The target is an antibiotic biosynthesis monooxygenase from Actinomycetota.

Target sequence: MTVVLAVTWVAREGEGDAVAALLRQLMPLSRAEPGCLQYDAHRDPEEPNTFFLFERYADDDALDAHSGSDYFRELVLGQALPLLASRQRTTLTPLT

Starting nanobody, numbered sequentially along the chain: EVQLVESGGGLVQAGGSLRLSCVASGITIRRNAMAWYRQPPGNERDWVATIYKDYIYLADSVKGRFTVSRDNAKNTLYLQMNSLEPEDTATYYCWDADNNIWGQGTLVTVSS

Here is the predicted structure of the unmutated complex.
Amino acid sequence: MTVVLAVTWVAREGEGDAVAALLRQLMPLSRAEPGCLQYDAHRDPEEPNTFFLFERYADDDALDAHSGSDYFRELVLGQALPLLASRQRTTLTPLT
Amino acid sequence: EVQLVESGGGLVQAGGSLRLSCVASGITIRRNAMAWYRQPPGNERDWVATIYKDYIYLADSVKGRFTVSRDNAKNTLYLQMNSLEPEDTATYYCWDADNNIWGQGTLVTVSS
């Protein structure tokens, strides 16, 4: 039911600050979605091109609403992805 | 297992066209953010295009000349390259941005 994602972004050399700025825009937009329960982005202090995102959505429809939004299209697909060397998205199950 | 395999590269004269294919196996790419990158000889890998659902983004250097598409029934990503220029010479890679999977690449050489 709840969708839990762990996402790692690694910026291309020299692009770390640009990626950080994009994530700063994405956090409030994502958190404003009714179905987005959590959206937290982190920057690795020892590897400043590496970022970790922890995301939780109410269900699959909520995740689809996030990935289908105009701002996801513009900020993630149009701006962030060209600046990344790698991106990994992992679906997780909470331990009880 | 899971892999992406590019094909369709080759030698072409400037002004010509090529269509690259990226066939996915072991995964379904229909809902994934997929991308094309290229690595010119002696240079770093550069972004070319991204497709997610029906949303498409192209690098400025290829707008108007390249298009990207996907055939979900064949689990295949395409890059149509028109009006090719010598600076388009590179190894072209397919990338699954959700799973961080790269293909092995296909070489495109554009002669003047």

All structures and binding outcomes here are computed, and none has been measured.

Problem: How does A97E alter the way the binder recognises the target?

Solution: Predicted recognition worsens greatly, so the starting design remains the parent. Ala97 in CDR3 rests against the target's Leu81 and hydrogen-bonds through its backbone to Arg87. The candidate cannot be placed reliably, perhaps because a long, charged side chain fits poorly beside that leucine.

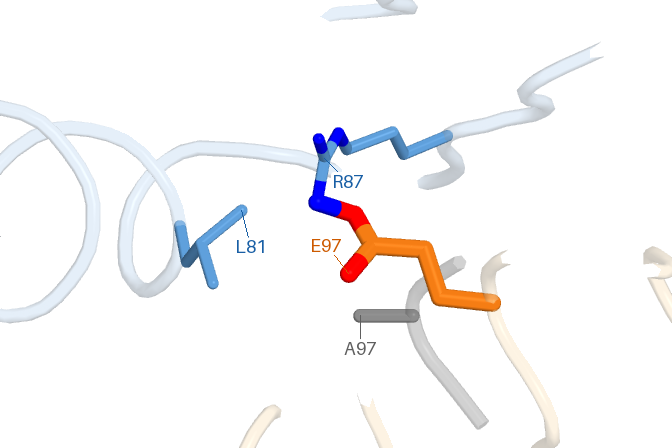
A97E near target Leu81 and Arg87, with the old side chain gray, the new one orange and target residues blue. Dashes in these pictures mark polar contacts in a single prediction; only those that persist from model to model count as bonds in the text.

Problem: Do T50Y, Y57T and D98Y together make this a weaker binder?

Solution: Yes, far weaker in the prediction. In CDR2, Thr50 only grazes the target's Leu77 and Leu81, while Tyr57 contacts Arg73, Leu77 and Gly78. Asp98 in CDR3 forms a salt bridge with target Arg87, which tyrosine cannot do. No dependable complex emerges, and the replacements cannot be judged separately.

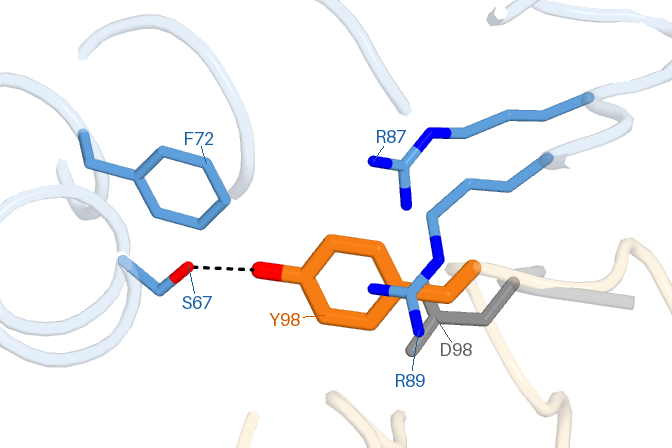
D98Y with target Ser67, Phe72, Arg87 and Arg89.

Problem: Does the candidate with A33I, Y52F and K53R retain less affinity than the parent?

Solution: No, it is predicted to hold far more, and it becomes the parent. In CDR1, Ala33 hardly reaches the target, whereas Ile33 nestles against its Phe72, Leu77 and Leu81. In CDR2, Phe52 gives up the tyrosine's hydrogen bond to target Ser67 but still lies against Ser67, Phe72 and Leu77. Arg53 turns the lysine's faint contact into a salt bridge and a hydrogen bond with target Asp64. The binder's Thr50 and Trp95 also settle onto Leu81. Fuller hydrophobic burial and the new charge pair may both help, though neither is tested alone.

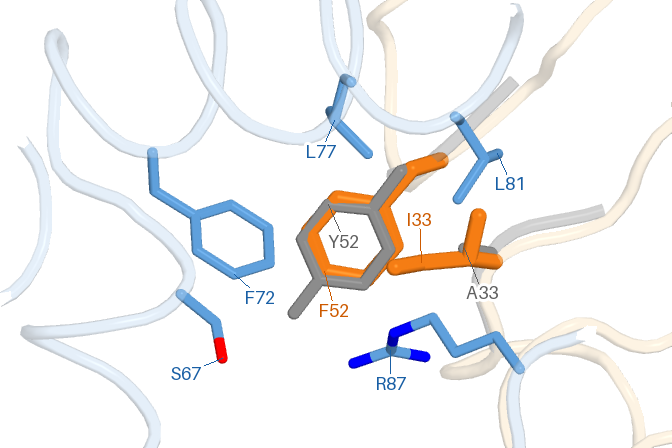
Y52F and A33I among target Ser67, Phe72, Leu77, Leu81 and Arg87.

Problem: How do F52Y, A97F and N100G alter recognition of the target?

Solution: Modelled recognition worsens sharply, and the parent stays. Tyr52 keeps Leu77 as its only target partner. Phe97 reaches the target's Phe72, Val76 and Arg87 but loses the alanine's backbone bond to Arg87. Gly100, also in CDR3, loses the asparagine's backbone pairing with that residue. The added bulk apparently fails to make up for a loosened hold on the target's strand.

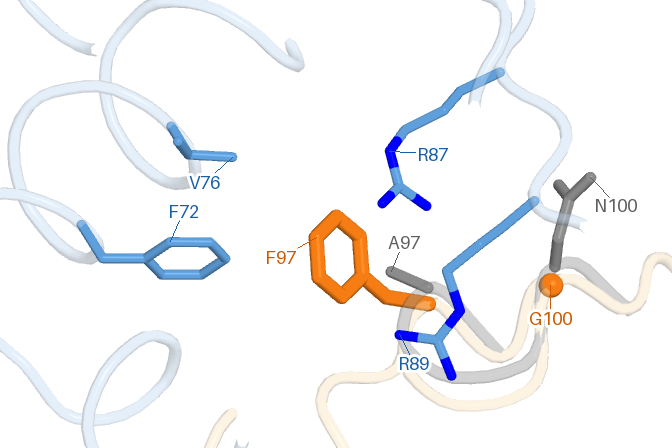
A97F and N100G near target Phe72, Val76, Arg87 and Arg89, with the old binder laid onto the new pose.

Problem: Does N100L make this a weaker binder?

Solution: Yes, it is predicted to be much weaker. Asn100 pairs backbone to backbone with target Arg87 and lies against Arg87 and Gln88. With leucine, the binding arrangement is uncertain. This polar stretch of strand may suit an amide better than a hydrocarbon of similar size.

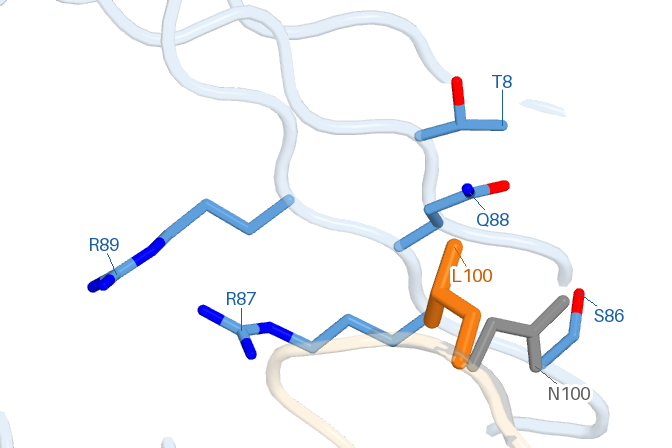
N100L, laid onto the parent's pose, near target Thr8 and Ser86 through Arg89.

Problem: Does the Y57V candidate retain less affinity than the parent?

Solution: No, its computed affinity is higher, and it becomes the parent. Tyr57 hydrogen-bonds to the backbone of target Arg73 and covers Leu77 and Gly78, while valine merely brushes Leu77. Elsewhere, framework Glu44 gains a salt bridge with target Arg12, although the contacts of Ile33 with target Leu81 and Tyr37 with target Leu84 lapse. Removing the ring may let the binder seat more comfortably.

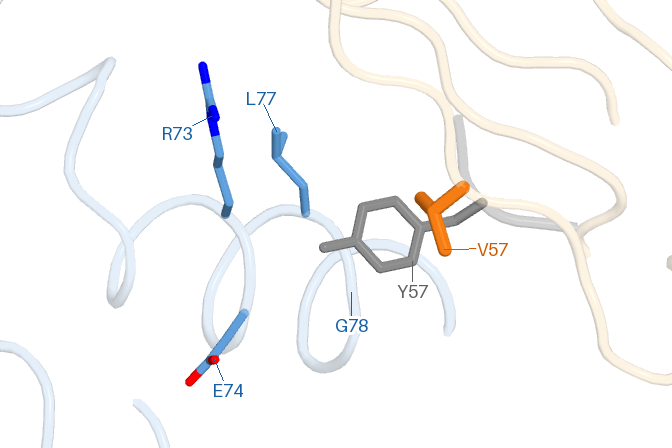
Y57V beside target Arg73, Glu74, Leu77 and Gly78.

Problem: How do T28R, N32H and Y55F alter recognition of the target?

Solution: Predicted recognition is essentially unchanged, so they are not kept. CDR1 positions 28 and 32 make no lasting contact before or after. In CDR2, Phe55 leans on the target's Arg73 and Leu77 just as tyrosine does, suggesting that the hydroxyl adds little.

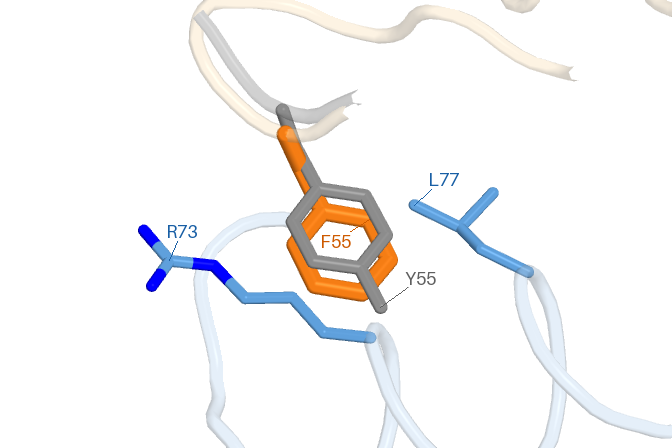
Y55F beside target Arg73 and Leu77.

Problem: Does V57G make this a weaker binder?

Solution: No, a stronger one by prediction, and it becomes the parent. Valine's slight touch on target Leu77 disappears, and glycine adds nothing, so contacts do not explain the gain. Extra room or backbone freedom in CDR2 might.

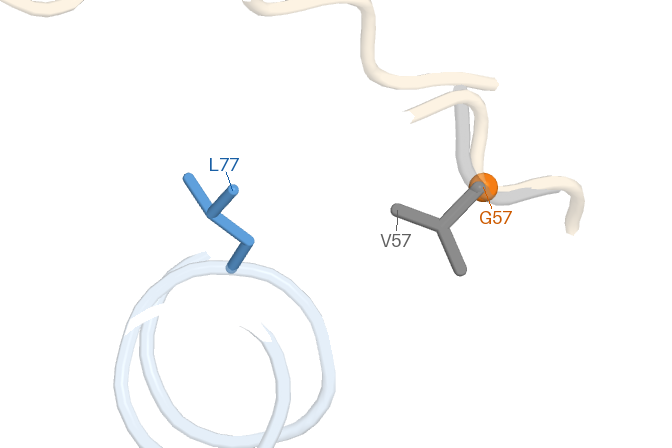
V57G near target Leu77.

Problem: Does the candidate with T50I, F52N and Y55W retain less affinity than the parent?

Solution: Yes, it is expected to retain far less. Ile50 adds the target's Pro82 to its Leu81 contact, and Trp55 adds Gly78. Asn52, however, loses target Ser67 and Phe72. Putting a small polar group in place of a ring on this hydrophobic patch is a plausible cost, though it is not isolated.

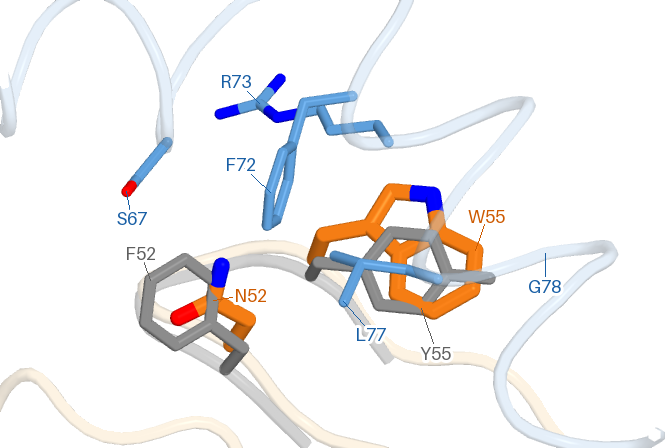
Y55W and F52N with target Ser67, Phe72, Arg73, Leu77 and Gly78.

Problem: How do R31H, F52L and Y55R alter recognition of the target?

Solution: Recognition worsens markedly in the model. CDR1 position 31 stays clear of the target, and Leu52 keeps the phenylalanine's partners. Arg55 gains a hydrogen bond to the backbone of target Gly68 but leaves Leu77, and the binder's Asp54 loses its salt bridge with target Arg73. A positive charge beside Arg73 may be unwelcome, or leucine may fill the space less well.

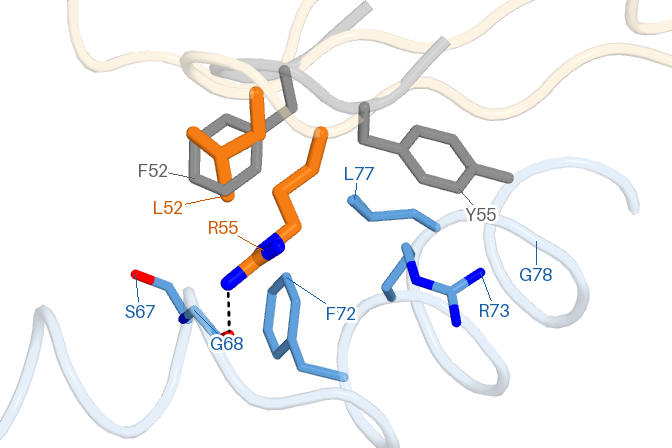
Y55R and F52L with target Ser67, Gly68, Phe72, Arg73, Leu77 and Gly78.

Problem: Does W95L make this a weaker binder?

Solution: Yes, predicted binding is far weaker. Trp95 in CDR3 spans the target's Leu81, Ser86 and Arg87, and leucine holds on to none of them. The binder's Thr50 also slips off Leu81, and Asn100 no longer rests against Arg87, so the disturbance seems to spread beyond the replaced residue.

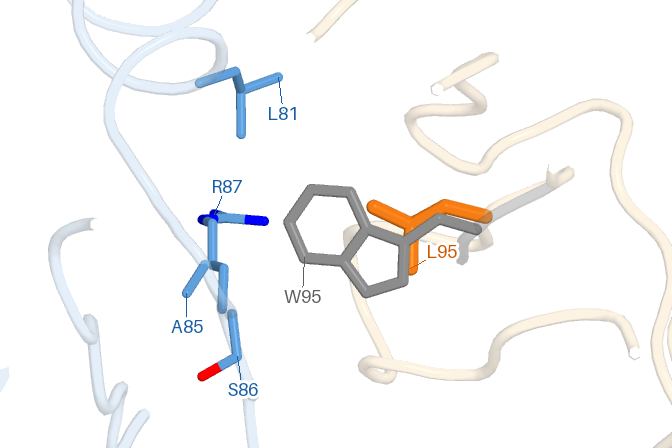
W95L facing target Leu81, Ala85, Ser86 and Arg87.

Problem: Does the N100V candidate retain less affinity than the parent?

Solution: Yes, much less by prediction. Asn100 runs along the target's Ser86, Arg87 and Gln88, but valine touches only Gln88. The backbone bond to Arg87 is lost, as is the one between the binder's Asp98 and target Arg89. Together with N100L, this suggests that aliphatic side chains here upset the strand pairing.

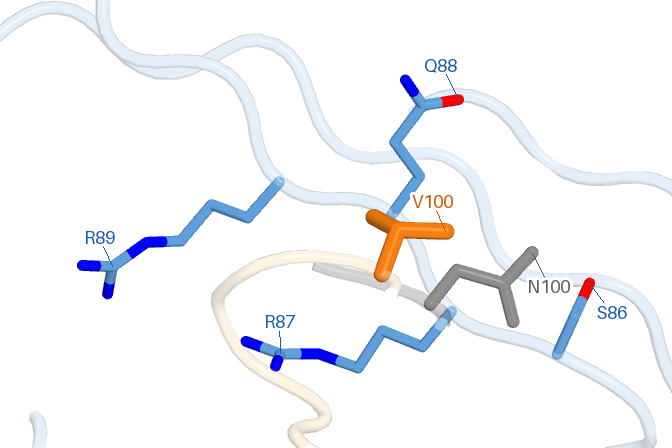
N100V along target Ser86 through Arg89.

Problem: How does W95I alter recognition of the target?

Solution: Predicted recognition is about the same, and the parent keeps Trp95. Like leucine, isoleucine gives up the target's Leu81, Ser86 and Arg87, so losing those contacts cannot alone explain the W95L result. Asn100 stays against target Arg87 this time, which may matter, but the difference remains uncertain.

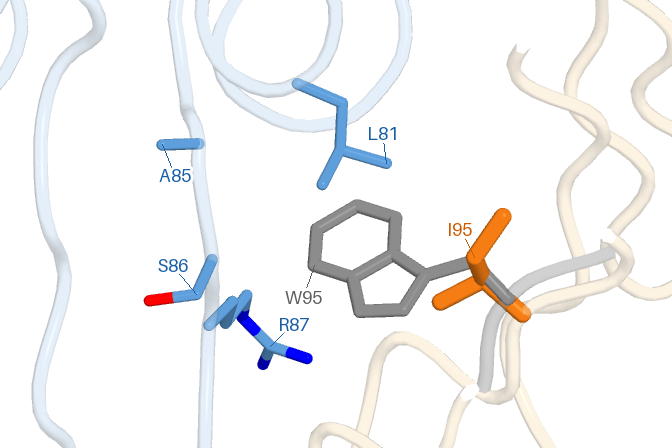
W95I facing target Leu81, Ala85, Ser86 and Arg87.

Problem: Does I33W make this a weaker binder?

Solution: Yes, far weaker as modelled. Tryptophan keeps the isoleucine's target partners, Phe72, Leu77 and Leu81, and adds Val76 and Arg87. Meanwhile the binder's Arg53 shifts, trading its hydrogen bond to the backbone of target Asp64 for one to Ser67. The large ring probably overfills the site despite touching more of it.

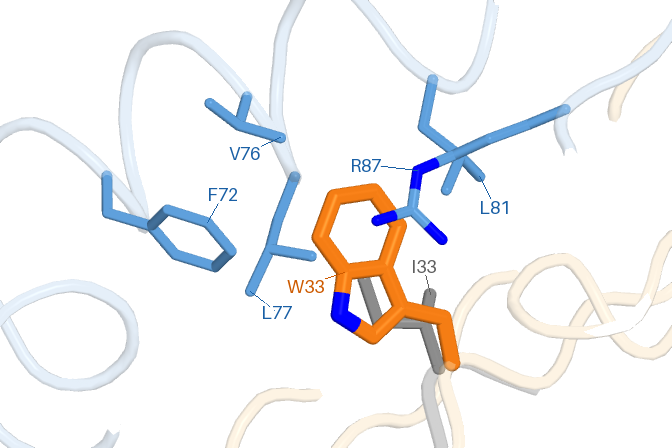
I33W among target Phe72, Val76, Leu77, Leu81 and Arg87.

Problem: Does the R31K candidate retain less affinity than the parent?

Solution: No, predicted affinity is about equal, and Arg31 stays. Neither side chain engages the target consistently, and the positive charge is preserved.

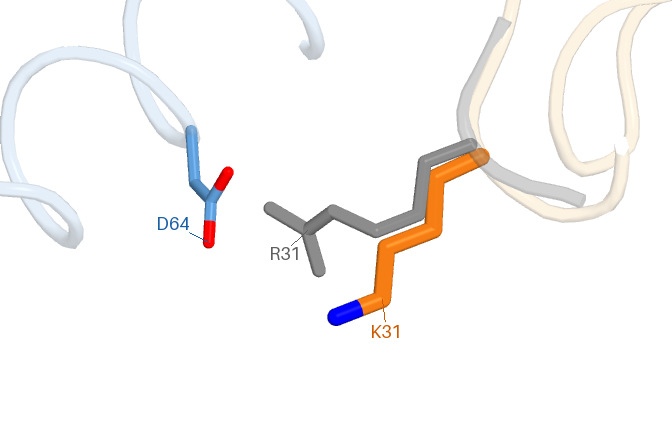
R31K with target Asp64.

Problem: How do F52P, W95Q and A97F alter recognition of the target?

Solution: Computed recognition worsens greatly, and the candidate finds no trustworthy position on the target. It removes the rings that cover the target's Phe72, Leu77 and Leu81, and adds bulk where Ala97 bonds to target Arg87. Proline may also distort CDR2, and any of these could be responsible.

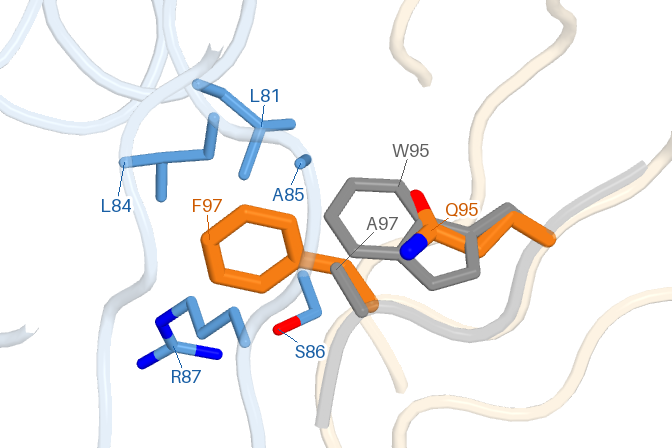
A97F and W95Q, laid onto the parent's pose, near target Leu81 and Leu84 through Arg87.

Problem: Do I33Y, D98E and N99R make this a weaker binder?

Solution: Yes, much weaker by prediction, with no reliable complex to inspect. Tyrosine may crowd the site of Ile33, and the longer glutamate may misalign the salt bridge from position 98 to target Arg87. Asn99 in CDR3 only skims the target, but arginine there brings positive charge near its Arg87 and Arg89. These possibilities cannot be separated.

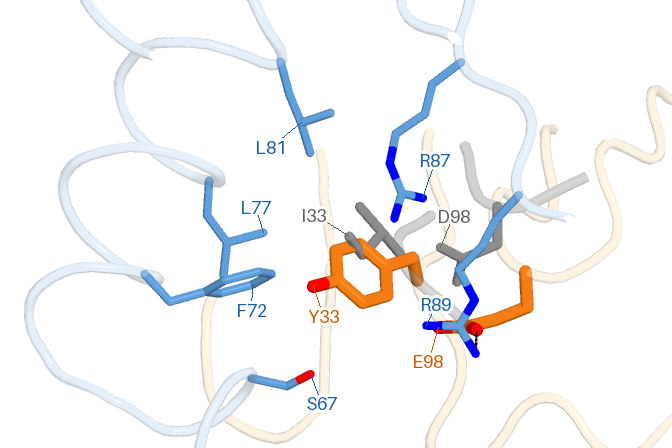
I33Y and D98E with target Ser67, Phe72, Leu77, Leu81, Arg87 and Arg89.

Problem: Does the N99D candidate retain less affinity than the parent?

Solution: No, it is predicted to retain about the same, and Asn99 stays. Aspartate skims the target's Arg87 and Gln88 as asparagine does, and now Arg89 too. It forms no salt bridge, so nearness to opposite charge seems insufficient.

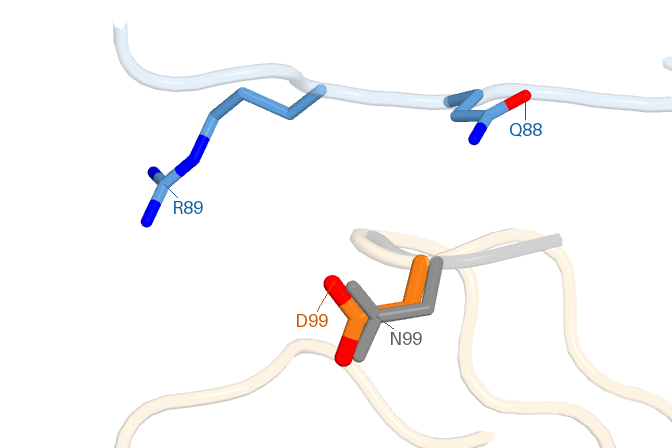
N99D near target Gln88 and Arg89.

The best design overall carries A33I, Y52F, K53R and Y57G. Its modelled interface is confident, and it is predicted to bind far better than the start.

Final sequence: EVQLVESGGGLVQAGGSLRLSCVASGITIRRNIMAWYRQPPGNERDWVATIFRDYIGLADSVKGRFTVSRDNAKNTLYLQMNSLEPEDTATYYCWDADNNIWGQGTLVTVSS

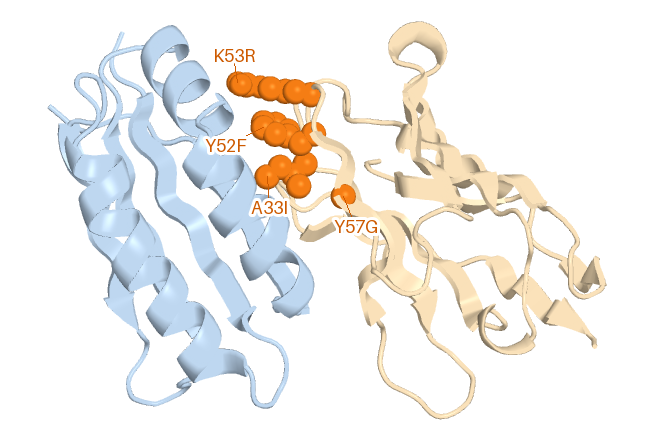
The whole final complex, with the target pale blue, the binder pale orange and side chains that differ from the start as orange spheres.

The predictions favor a binder that covers the target's helical patch of Phe72, Leu77 and Leu81 with well-fitted hydrophobic side chains: isoleucine at 33, phenylalanine at 52, and tyrosine or phenylalanine at 55. Position 57 does best as glycine. Around the patch, they favor complementary charges, with the binder's Arg53 meeting target Asp64, Asp54 meeting Arg73, and Glu44 and Asp46 meeting Arg12. Framework Tyr37 and Trp47 hold the target's Leu81 and Pro82.

Along the target's strand from Ser86 to Arg89, the predictions favor keeping the backbone bonds made by Ala97, Asp98 and Asn100, along with the salt bridge from Asp98 to Arg87. Position 95 accepts tryptophan or isoleucine but not leucine. They disfavor large rings at 33, charge or bulk at 97 and aliphatic side chains at 100, even where a replacement adds contacts.